# Minibinder rounds against a clostridial DUF5659 domain-containing protein

The target is a DUF5659 domain-containing protein from Clostridia.

Target sequence: MYNFENVKGLYEDGYRCIYYDNTENNPSVYLKNFESEDSKEIQFENEEQFAQFKDYLDSLNTLRD

Starting binder: SNEREKILEELEELIERIKNGEFKDTEEVFIEIEKIDFPEDPAIEISLEGLQVAYKEGMSLEEIAEFLEDLLKHLIIKFAAENN

Predicted structure:
């Protein structure tokens, strides 16, 4: 189980979110580091930690503007 | 459904075009991605947002193709599960 800080650290290490699965109350994401070709399926502790991650992604996306 | 099969086919075709060198840059690929009529699904929306971030951070065409291949694999599984 992961919190936002763990997943942000993976992002900083080169992992990128490829797929999100929130079919129930159990949000999980698939991450891949394209340099090392390592993949992880991680599960957030709760929806609040996932929401922080989504906010982080949104902030990265808006920097281009 | 037929809509979902079309999406998978379009995505697979796009991946092949990238690998065949049909695009000059990632911006051209992103334009083609926007033409695909993905269903309104939070899982897909977050995947596409992740791809946008990767594109803005300067991922290569080959890395974008790998991203799309992995997304395709997950969508195949997702759509198969939804048919059952």
């Amino acid at each position: 189980m992961y919190n936002f800080e763990n997943v942000k650290g993976l992002y900083e290490d080169g992992y990128r979110c490829i797929y999100y699965d929130n079919t129930e109350n159990n949000p999980s994401v698939y991450l891949k580091n394209f340099e090392s070709e390592d993949s992880k399926e991680i599960q957030f502790e709760n929806e609040e930690q996932f929401a922080q991650f989504k906010d982080y992604l949104d902030s990265l996306n808006t920097l281009r503007d | 459904s037929n809509e979902r099969e079309k999406i998978l086919e379009e995505l697979e075709e796009l991946i092949e075009r990238i690998k065949n060198g049909e695009f000059k840059d990632t911006e051209e690929v992103f334009i083609e991605i926007e033409k695909i009529d993905f269903p309104e699904d939070p899982a897909i929306e977050i995947s596409l947002e992740g791809l946008q971030v990767a594109y803005k951070e300067g991922m290569s065409l080959e890395e974008i193709a790998e991203f799309l291949e992995d997304l395709l694999k997950h969508l195949i599984i997702k759509f198969a599960a939804e048919n059952n």

Every structure and every change in binding below was computed by a model that scores predicted interfaces; none of it was measured.

## 1. Lys78Leu

The first round made one substitution in the binder's last helix, Lys78Leu, and computed binding stayed about level, so the starting design remained the current lead. Lys78 had packed on the target's Tyr19, and Leu78 did the same. Nearby, the binder's Glu57 picked up a salt bridge with the target's Arg64, while Phe67 lost its contact with Cys17. The likely reason for the flat result is that the aliphatic part of either side chain can cover Tyr19.

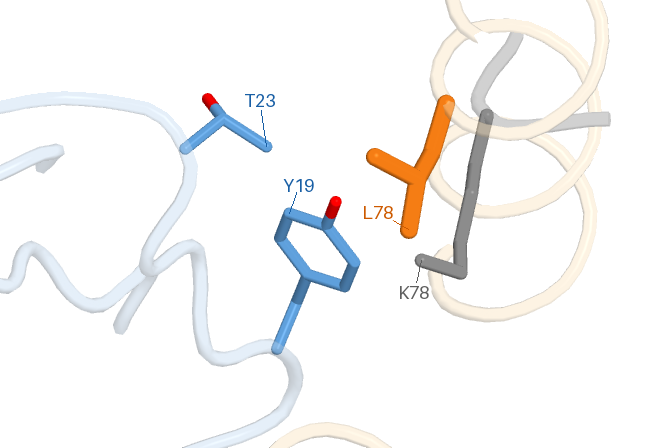
Lys78Leu beside the target's Tyr19 and Thr23, with the old side chain in gray, the new one in orange and the target in blue. Only one of the repeated predictions is pictured each time, with dashes for its possible hydrogen bonds; the text goes by what most predictions agree on, which may be fewer bonds.

## 2. Pro42Ala, Met59Asn, Leu75Gln

This round combined Pro42Ala and Leu75Gln, in helices 3 and 4, with Met59Asn in the loop between them. The set was predicted to be damaging, and the current lead stayed. Pro42 and Leu75 had only grazed the target's Tyr20 and Tyr19, whereas Met59 packed on Phe34. The model could not place the variant with confidence, so its new contacts cannot be read. Asn59 is smaller and more polar than methionine, which probably suits the aromatic Phe34 less well, but the three changes were not separated.

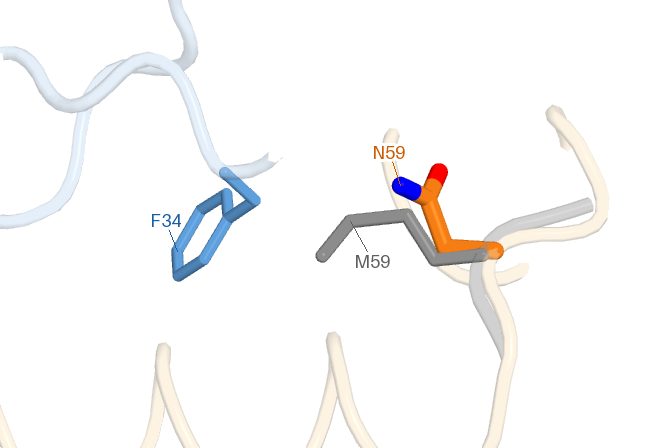
Met59Asn near the target's Phe34, with the variant laid onto the earlier design's pose.

## 3. Ala43Ser

Ala43Ser, on helix 3, was favored by the calculation by a plain margin and became the current lead. Ala43 had packed on the target's Tyr20 and could offer nothing polar from its side chain. Ser43 kept that contact, added packing on Tyr19, and its side chain formed a hydrogen bond to the backbone of Tyr20. Lys78 lost its packing on Tyr19 in the same model. The gain plausibly comes from the new hydroxyl, which adds a polar contact at little cost in size.

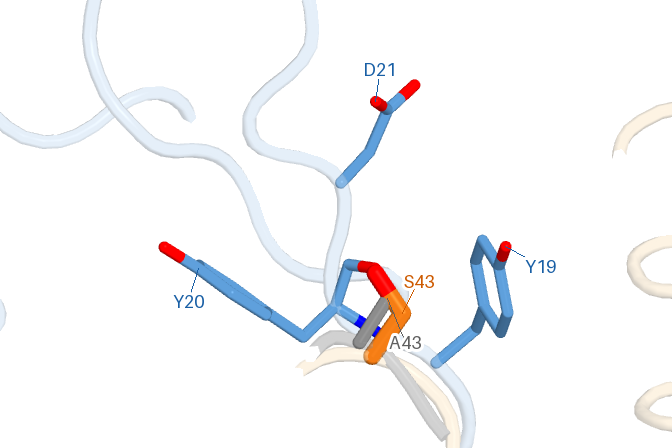
Ala43Ser with the target's Tyr19, Tyr20 and Asp21.

## 4. Gly50Asn

With Ser43 now in place, Gly50Asn on helix 3 was expected to hurt, and it was not carried forward. Gly50 had only brushed the target's Cys17 and Leu57. Asn50 packed on both and gained a hydrogen bond to Tyr11, while the binder's Glu49 lost its packing on Asp58. On paper the new contacts look richer, so they do not explain the drop. One possibility is that a side chain costs too much room where glycine had none.

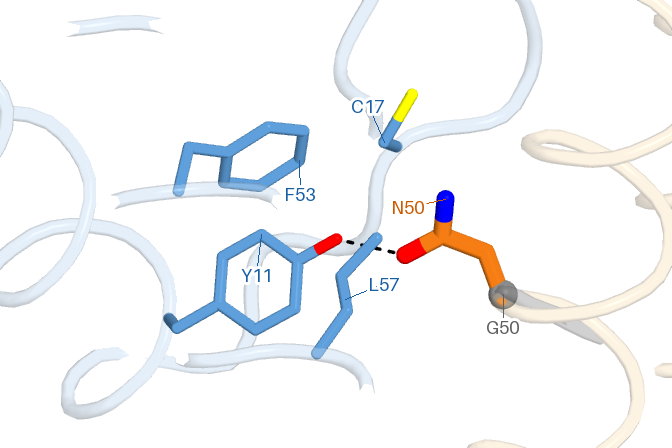
Gly50Asn among the target's Tyr11, Cys17, Phe53 and Leu57.

## 5. Lys56Tyr

Computed binding went down sharply with Lys56Tyr, near the end of helix 3, and the lead was kept. Lys56 had made hydrogen bonds to both the side chain and the backbone of the target's Asn61 while packing on Arg64. Tyr56 kept only the packing on Arg64. Glu49 also lost contacts with Leu57 and Asp58, and Ser43 its packing on Tyr19. Tyrosine lacks lysine's flexible, charged chain, which may be why the Asn61 contacts were not replaced.

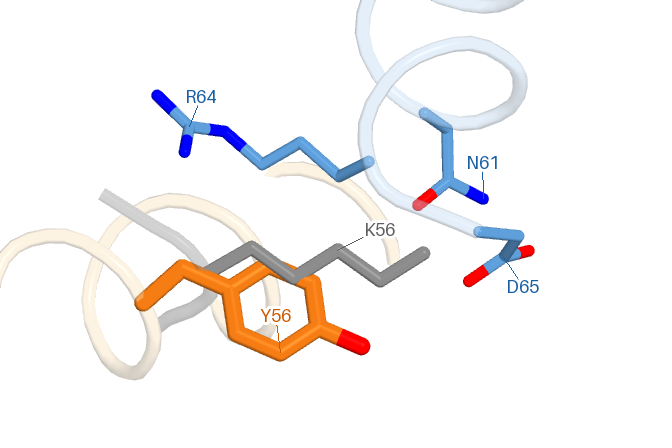
Lys56Tyr beside the target's Asn61, Arg64 and Asp65.

## 6. Ser47Met, Glu49Ala, Glu66Leu

Ser47Met and Glu49Ala on helix 3 were joined by Glu66Leu on helix 4. Together they were strongly disfavored by the calculation, leaving the lead unchanged. Ser47 had lightly touched the target's Ile18, Tyr19 and Tyr20. Glu49 had bridged to Lys54 and packed around Leu57, Asp58 and Asn61, despite sitting near the like charge of Asp58. Glu66 had bridged to Lys32 and packed on Phe34. No reliable placement came back for the variant. Losing two acids that paired with target lysines is a likely contributor, though the set hides each share.

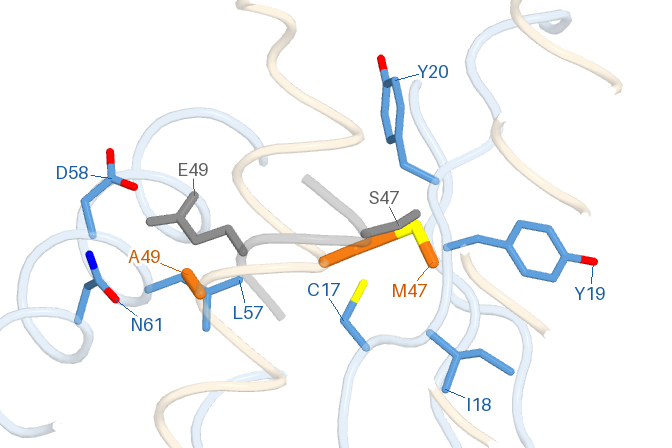
Ser47Met and Glu49Ala near the target's Cys17, Ile18, Tyr19, Tyr20, Leu57, Asp58 and Asn61.

## 7. Ser43Asp, Glu66Lys, Asp70Tyr

Ser43Asp, Glu66Lys and Asp70Tyr were predicted to be severely damaging as a group, so none was kept. Asp43 still packed on the target's Tyr20 and its side chain bonded to the backbone of Asn22, but it sat close to the like-charged Asp21. Lys66 switched its salt bridge from Lys32 to Glu37 and still packed on Phe34. Tyr70 packed on Ile18 and Tyr30 but gave up Asp70's bridge to Lys32. The target's Lys32 thus lost both acidic partners, a plausible reason for the fall.

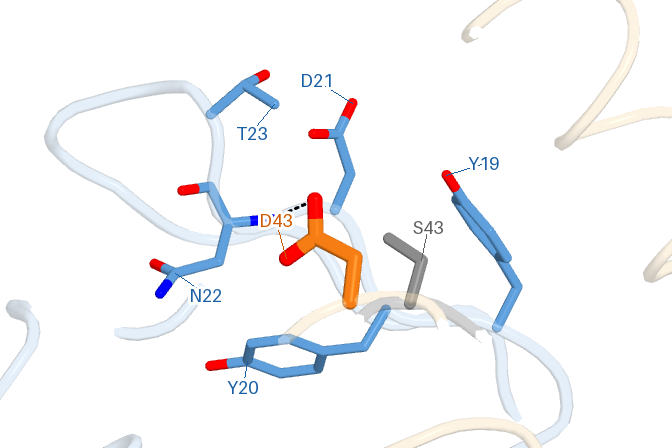
Ser43Asp with the target's Tyr19, Tyr20, Asp21, Asn22 and Thr23.

## 8. Glu66Thr, Phe67Leu, Leu75Tyr

Three helix 4 substitutions, Glu66Thr, Phe67Leu and Leu75Tyr, were expected to hurt badly, and the lead held. Glu66 had bridged to the target's Lys32, Phe67 had packed across Cys17, Ile18 and Phe34, and Leu75 had barely reached Tyr19. The variant's interface could not be modelled with confidence. Leucine is smaller than phenylalanine and has no ring, so it probably fills the space beside Phe34 less well, but Glu66Thr could be as much to blame.

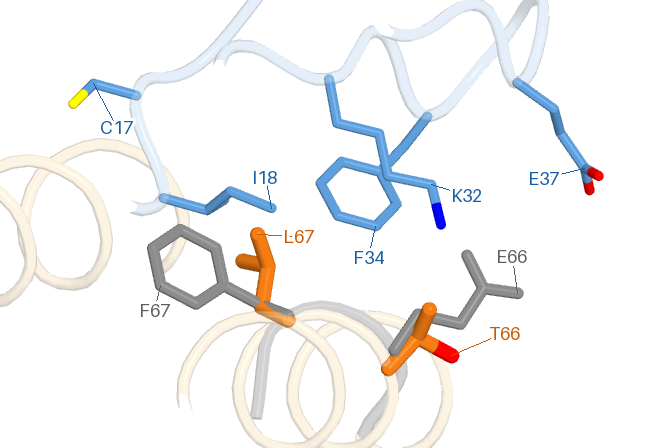
Phe67Leu and Glu66Thr near the target's Cys17, Ile18, Lys32, Phe34 and Glu37.

## 9. Glu66His, Leu71Pro, His74Tyr

The next set, also on helix 4, was Glu66His, Leu71Pro and His74Tyr. Its computed binding dropped steeply, and the lead was retained. Besides Glu66's contacts with the target's Lys32 and Phe34, this part of the helix had Leu71 packing on Tyr19 and His74 on Tyr19 and Tyr30. The model gave no dependable arrangement for the replacements. Proline disrupts helices, so Leu71Pro may have disturbed the whole segment, though the other two changes cannot be cleared.

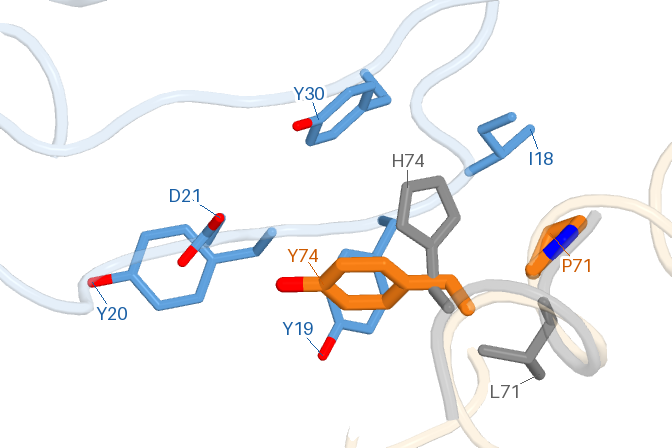
His74Tyr and Leu71Pro near the target's Ile18, Tyr19, Tyr20, Asp21 and Tyr30, with the variant laid onto the earlier design's pose.

## 10. Asp25Ser, Glu49Asp, Met59Glu

Asp25Ser, Glu49Asp and Met59Glu were heavily disfavored as a trio, and the design went back to the lead. Asp25 lies in a loop with no steady target contact. Glu49 had bridged to the target's Lys54 and packed around Leu57, Asp58 and Asn61, and Met59 had packed on Phe34. The model was unsure where the variant sits. Aspartate keeps the charge but is shorter, so it may not reach as far as glutamate; the effect of Met59Glu is mixed in.

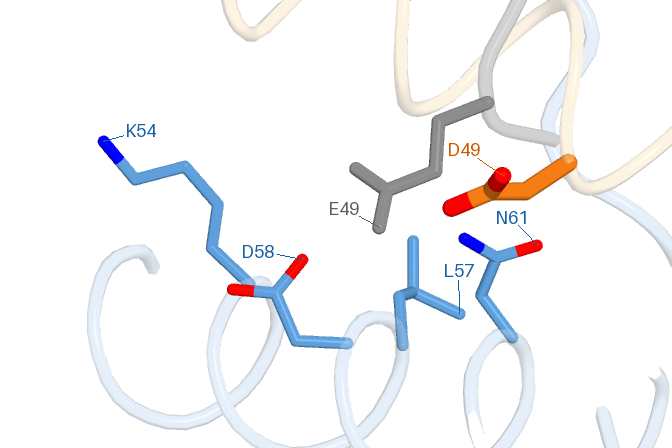
Glu49Asp beside the target's Lys54, Leu57, Asp58 and Asn61.

## 11. Ile46Phe

On its own, Ile46Phe on helix 3 was predicted to be tolerated, with no real change, and the lead stayed as it was. Ile46 had packed on the target's Tyr20, Phe50 and Lys54. Phe46 kept all three and spread onto Cys17, Tyr19, Val29 and Leu57, while Glu49 lost its packing on Leu57. The larger aromatic ring plausibly accounts for the wider reach, yet the added contacts brought no computed gain, and the model does not show why.

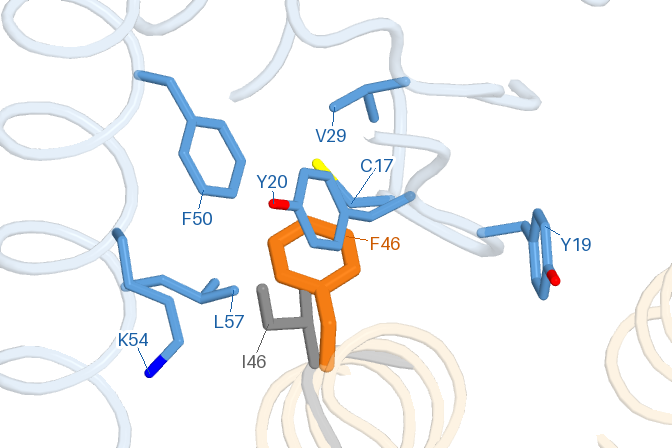
Ile46Phe among the target's Cys17, Tyr19, Tyr20, Val29, Phe50, Lys54 and Leu57.

## 12. Glu49His, Glu57Leu, Phe67Val

Glu49His, Glu57Leu and Phe67Val were predicted to be very damaging in combination, and all three were dropped. Glu49 had bridged to the target's Lys54, Glu57 had bridged to Arg16 and packed on Arg64, and Phe67 had covered Cys17, Ile18 and Phe34. The variant's pose was too uncertain to read. Leucine cannot pair with Arg16, which probably matters here, but the round does not say which of the three cost most.

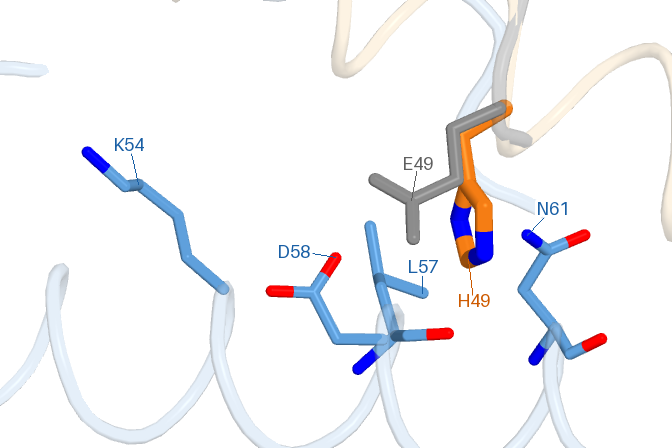
Glu49His near the target's Lys54, Leu57, Asp58 and Asn61.

## 13. Glu57Tyr

Glu57Tyr, a single substitution on helix 3, was expected to hurt greatly, and the lead was left alone. Glu57 had formed a salt bridge with the target's Arg16 and packed on Arg64. With tyrosine there, the model no longer settled on a trustworthy interface. Since nothing else changed, the loss belongs to this position. The likely cause is the missing negative charge between two target arginines.

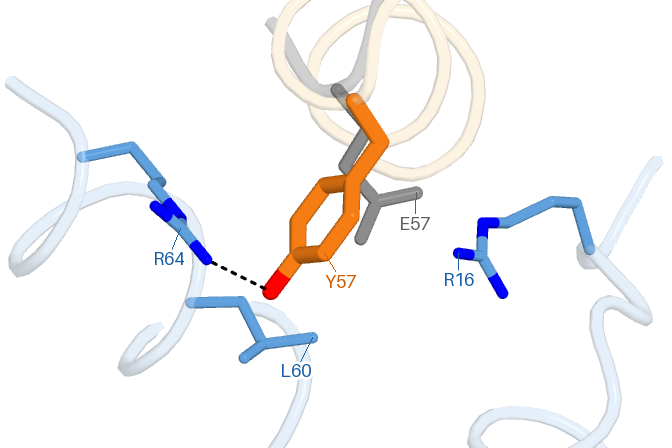
Glu57Tyr beside the target's Arg16, Leu60 and Arg64.

## 14. Ile46Leu, Gln52Leu, Glu63Met

Computed binding went down plainly for Ile46Leu, Gln52Leu and Glu63Met taken together, and the lead carried on. Leu46 packed on the same target residues as isoleucine, Tyr20, Phe50 and Lys54, and Leu52 still packed on Asn61 as Gln52 had. Met63 only skimmed Phe34, where Glu63 had packed. Elsewhere, Lys56 lost its hydrogen bond to the Asn61 side chain and Leu71 its packing on Tyr19. Those scattered losses may explain the drop, but no one substitution can be singled out.

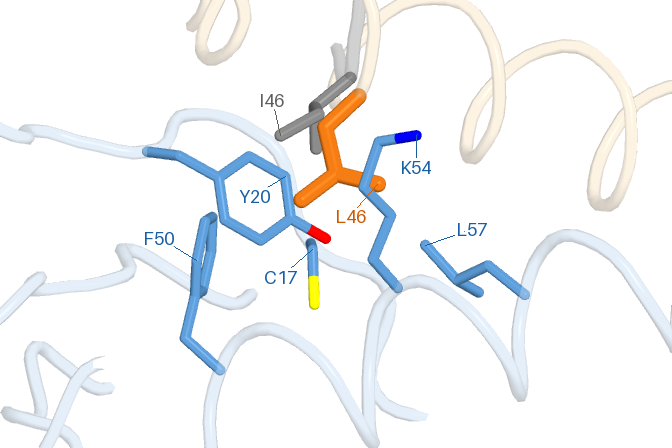
Ile46Leu with the target's Cys17, Tyr20, Phe50, Lys54 and Leu57.

## 15. Ser47Leu, Val53Ile, His74Trp

Ser47Leu and Val53Ile on helix 3, with His74Trp on helix 4, were strongly disfavored as a set, so the lead remained. Ser47 had sat lightly against the target's Ile18, Tyr19 and Tyr20, Val53 had packed on Leu60 and Asn61, and His74 on Tyr19 and Tyr30. No confident structure emerged to show what replaced these contacts. All three newcomers are larger, so crowding is a reasonable suspicion, with no way to say where.

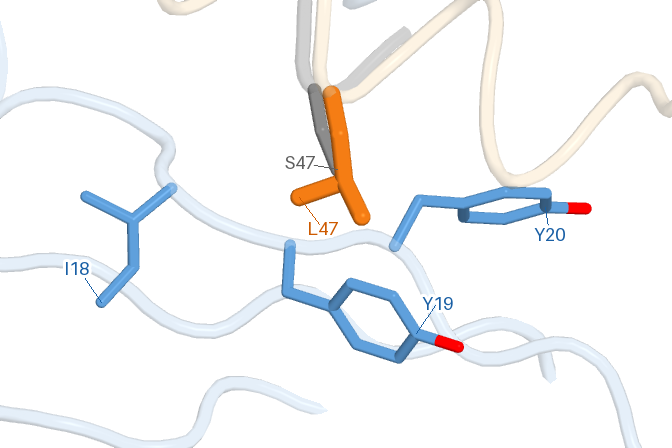
Ser47Leu near the target's Ile18, Tyr19 and Tyr20, with the variant laid onto the earlier design's pose.

## 16. Ile46Phe, Glu49Met, Val53Ile

Ile46Phe, Glu49Met and Val53Ile, all on helix 3, were predicted to be highly advantageous together, and the trio became the current lead. Phe46 again spread over the target's Cys17, Tyr19, Tyr20, Val29, Phe50 and Leu57. Met49 gave up Glu49's bridge to Lys54 but still packed on Leu57 and Asp58. Ile53 packed on Leu57 and Asn61. Phe46 alone had been neutral, so the gain needed at least one of its partners. Removing the negative charge near Asp58 may have helped, though neither partner was tested alone.

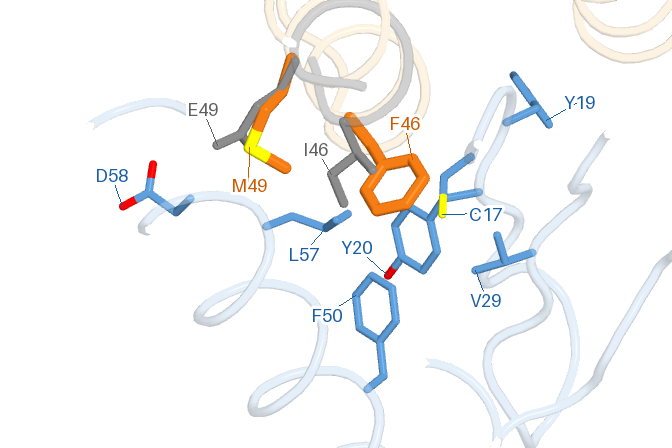
Ile46Phe and Glu49Met with the target's Cys17, Tyr19, Tyr20, Val29, Phe50, Leu57 and Asp58.

## 17. Lys78Met

Against this new lead, Lys78Met was expected to hurt by a plain margin and was not kept. Lys78 was now only grazing the target's Tyr19, and Met78 made no steady contact at all. Further off, Ser43 lost its packing on Tyr19, Glu66 its salt bridge with Lys32, and Asp70 its hydrogen bond to Tyr30. These losses fit a drop, but the contacts do not show how position 78 would cause them.

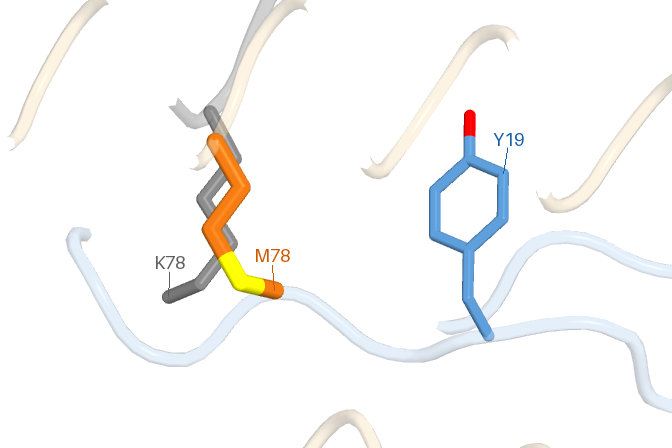
Lys78Met near the target's Tyr19.

## 18. Met49Arg, Glu57Ser, Glu63Gln

Met49Arg, Glu57Ser and Glu63Gln were predicted to be severely damaging in combination, and the lead stood. Arg49 gained a salt bridge with the target's Asp58 but lost Met49's packing on Leu57. Ser57 barely touched Arg16, where Glu57 had bridged to it, bonded to Tyr11 and packed on Arg64. Gln63 still packed on Phe34. The short, uncharged serine is a likely part of the problem, given how poorly Glu57Tyr fared alone, but Met49Arg may share in it.

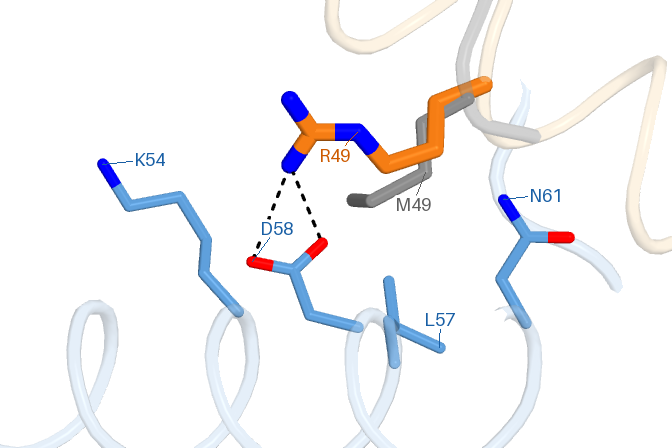
Met49Arg beside the target's Lys54, Leu57, Asp58 and Asn61.

## 19. Lys78Ile

Lys78Ile was disfavored by the calculation, again plainly rather than drastically, and the lead was unchanged. As with methionine, the slight touch on the target's Tyr19 disappeared, along with Ser43's packing on Tyr19, Glu66's bridge to Lys32 and Asp70's bond to Tyr30. Both replacements remove lysine's positive charge, which may matter, although Lys78Leu had been neutral in the starting design.

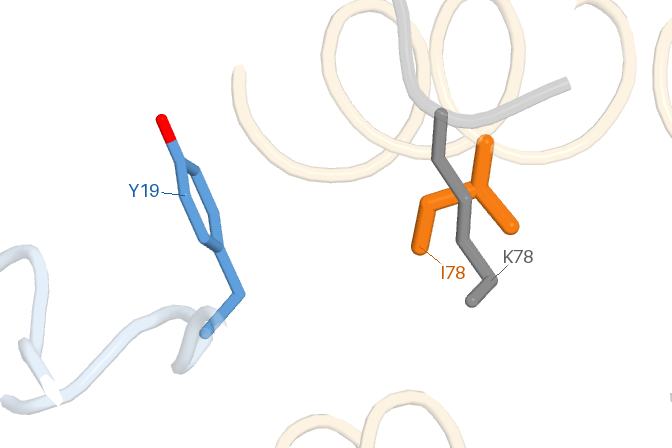
Lys78Ile near the target's Tyr19.

## The best design and what this target wants

The best design overall came from round 16. It carries Ala43Ser, Ile46Phe, Glu49Met and Val53Ile, and its computed binding is far better than the start's.

Final binder: SNEREKILEELEELIERIKNGEFKDTEEVFIEIEKIDFPEDPSIEFSLMGLQIAYKEGMSLEEIAEFLEDLLKHLIIKFAAENN

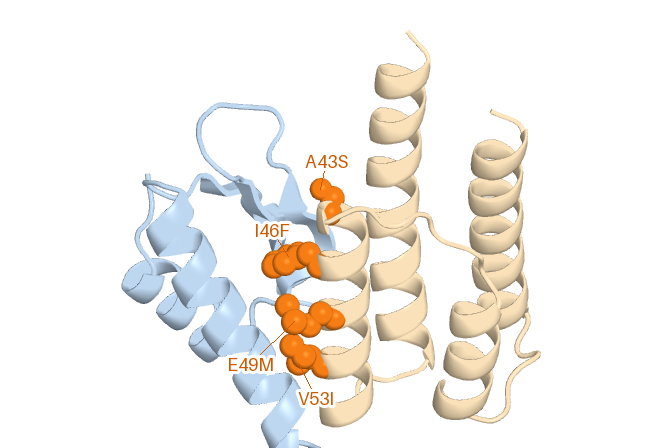
The whole final complex, with the target in pale blue, the binder in pale orange and the side chains that differ from the start as orange spheres.

The predictions favor a binder that lays two helices over the target's tyrosine-rich strands and its neighboring helix. On helix 3, position 43 wants something small and polar: serine helped alone, while aspartate failed within a set. Position 46 accepts phenylalanine, which paid off only alongside Met49 and Ile53, and those two remain untested singly. At 49, alanine, aspartate, histidine and arginine all sat in losing sets, so methionine is the best supported choice, not a proven one.

Charge matters at the edges. Glu57 faces the target's Arg16 and Arg64 and should stay acidic; tyrosine alone was very costly there, and leucine and serine appeared in failing sets. Lys56 should stay to hold Asn61. On helix 4, Glu66 and Asp70 both pair with Lys32, and every set that replaced Glu66 did badly. Phe67 fills the space by Cys17, Ile18 and Phe34, and smaller leucine or valine came only in poor combinations.

It is best to avoid adding a side chain at Gly50, and to be wary of bulk at Ser47 and of proline at Leu71, though those last two were never isolated. Lys78 is worth keeping in the final design, where methionine and isoleucine both hurt, even though leucine was neutral earlier.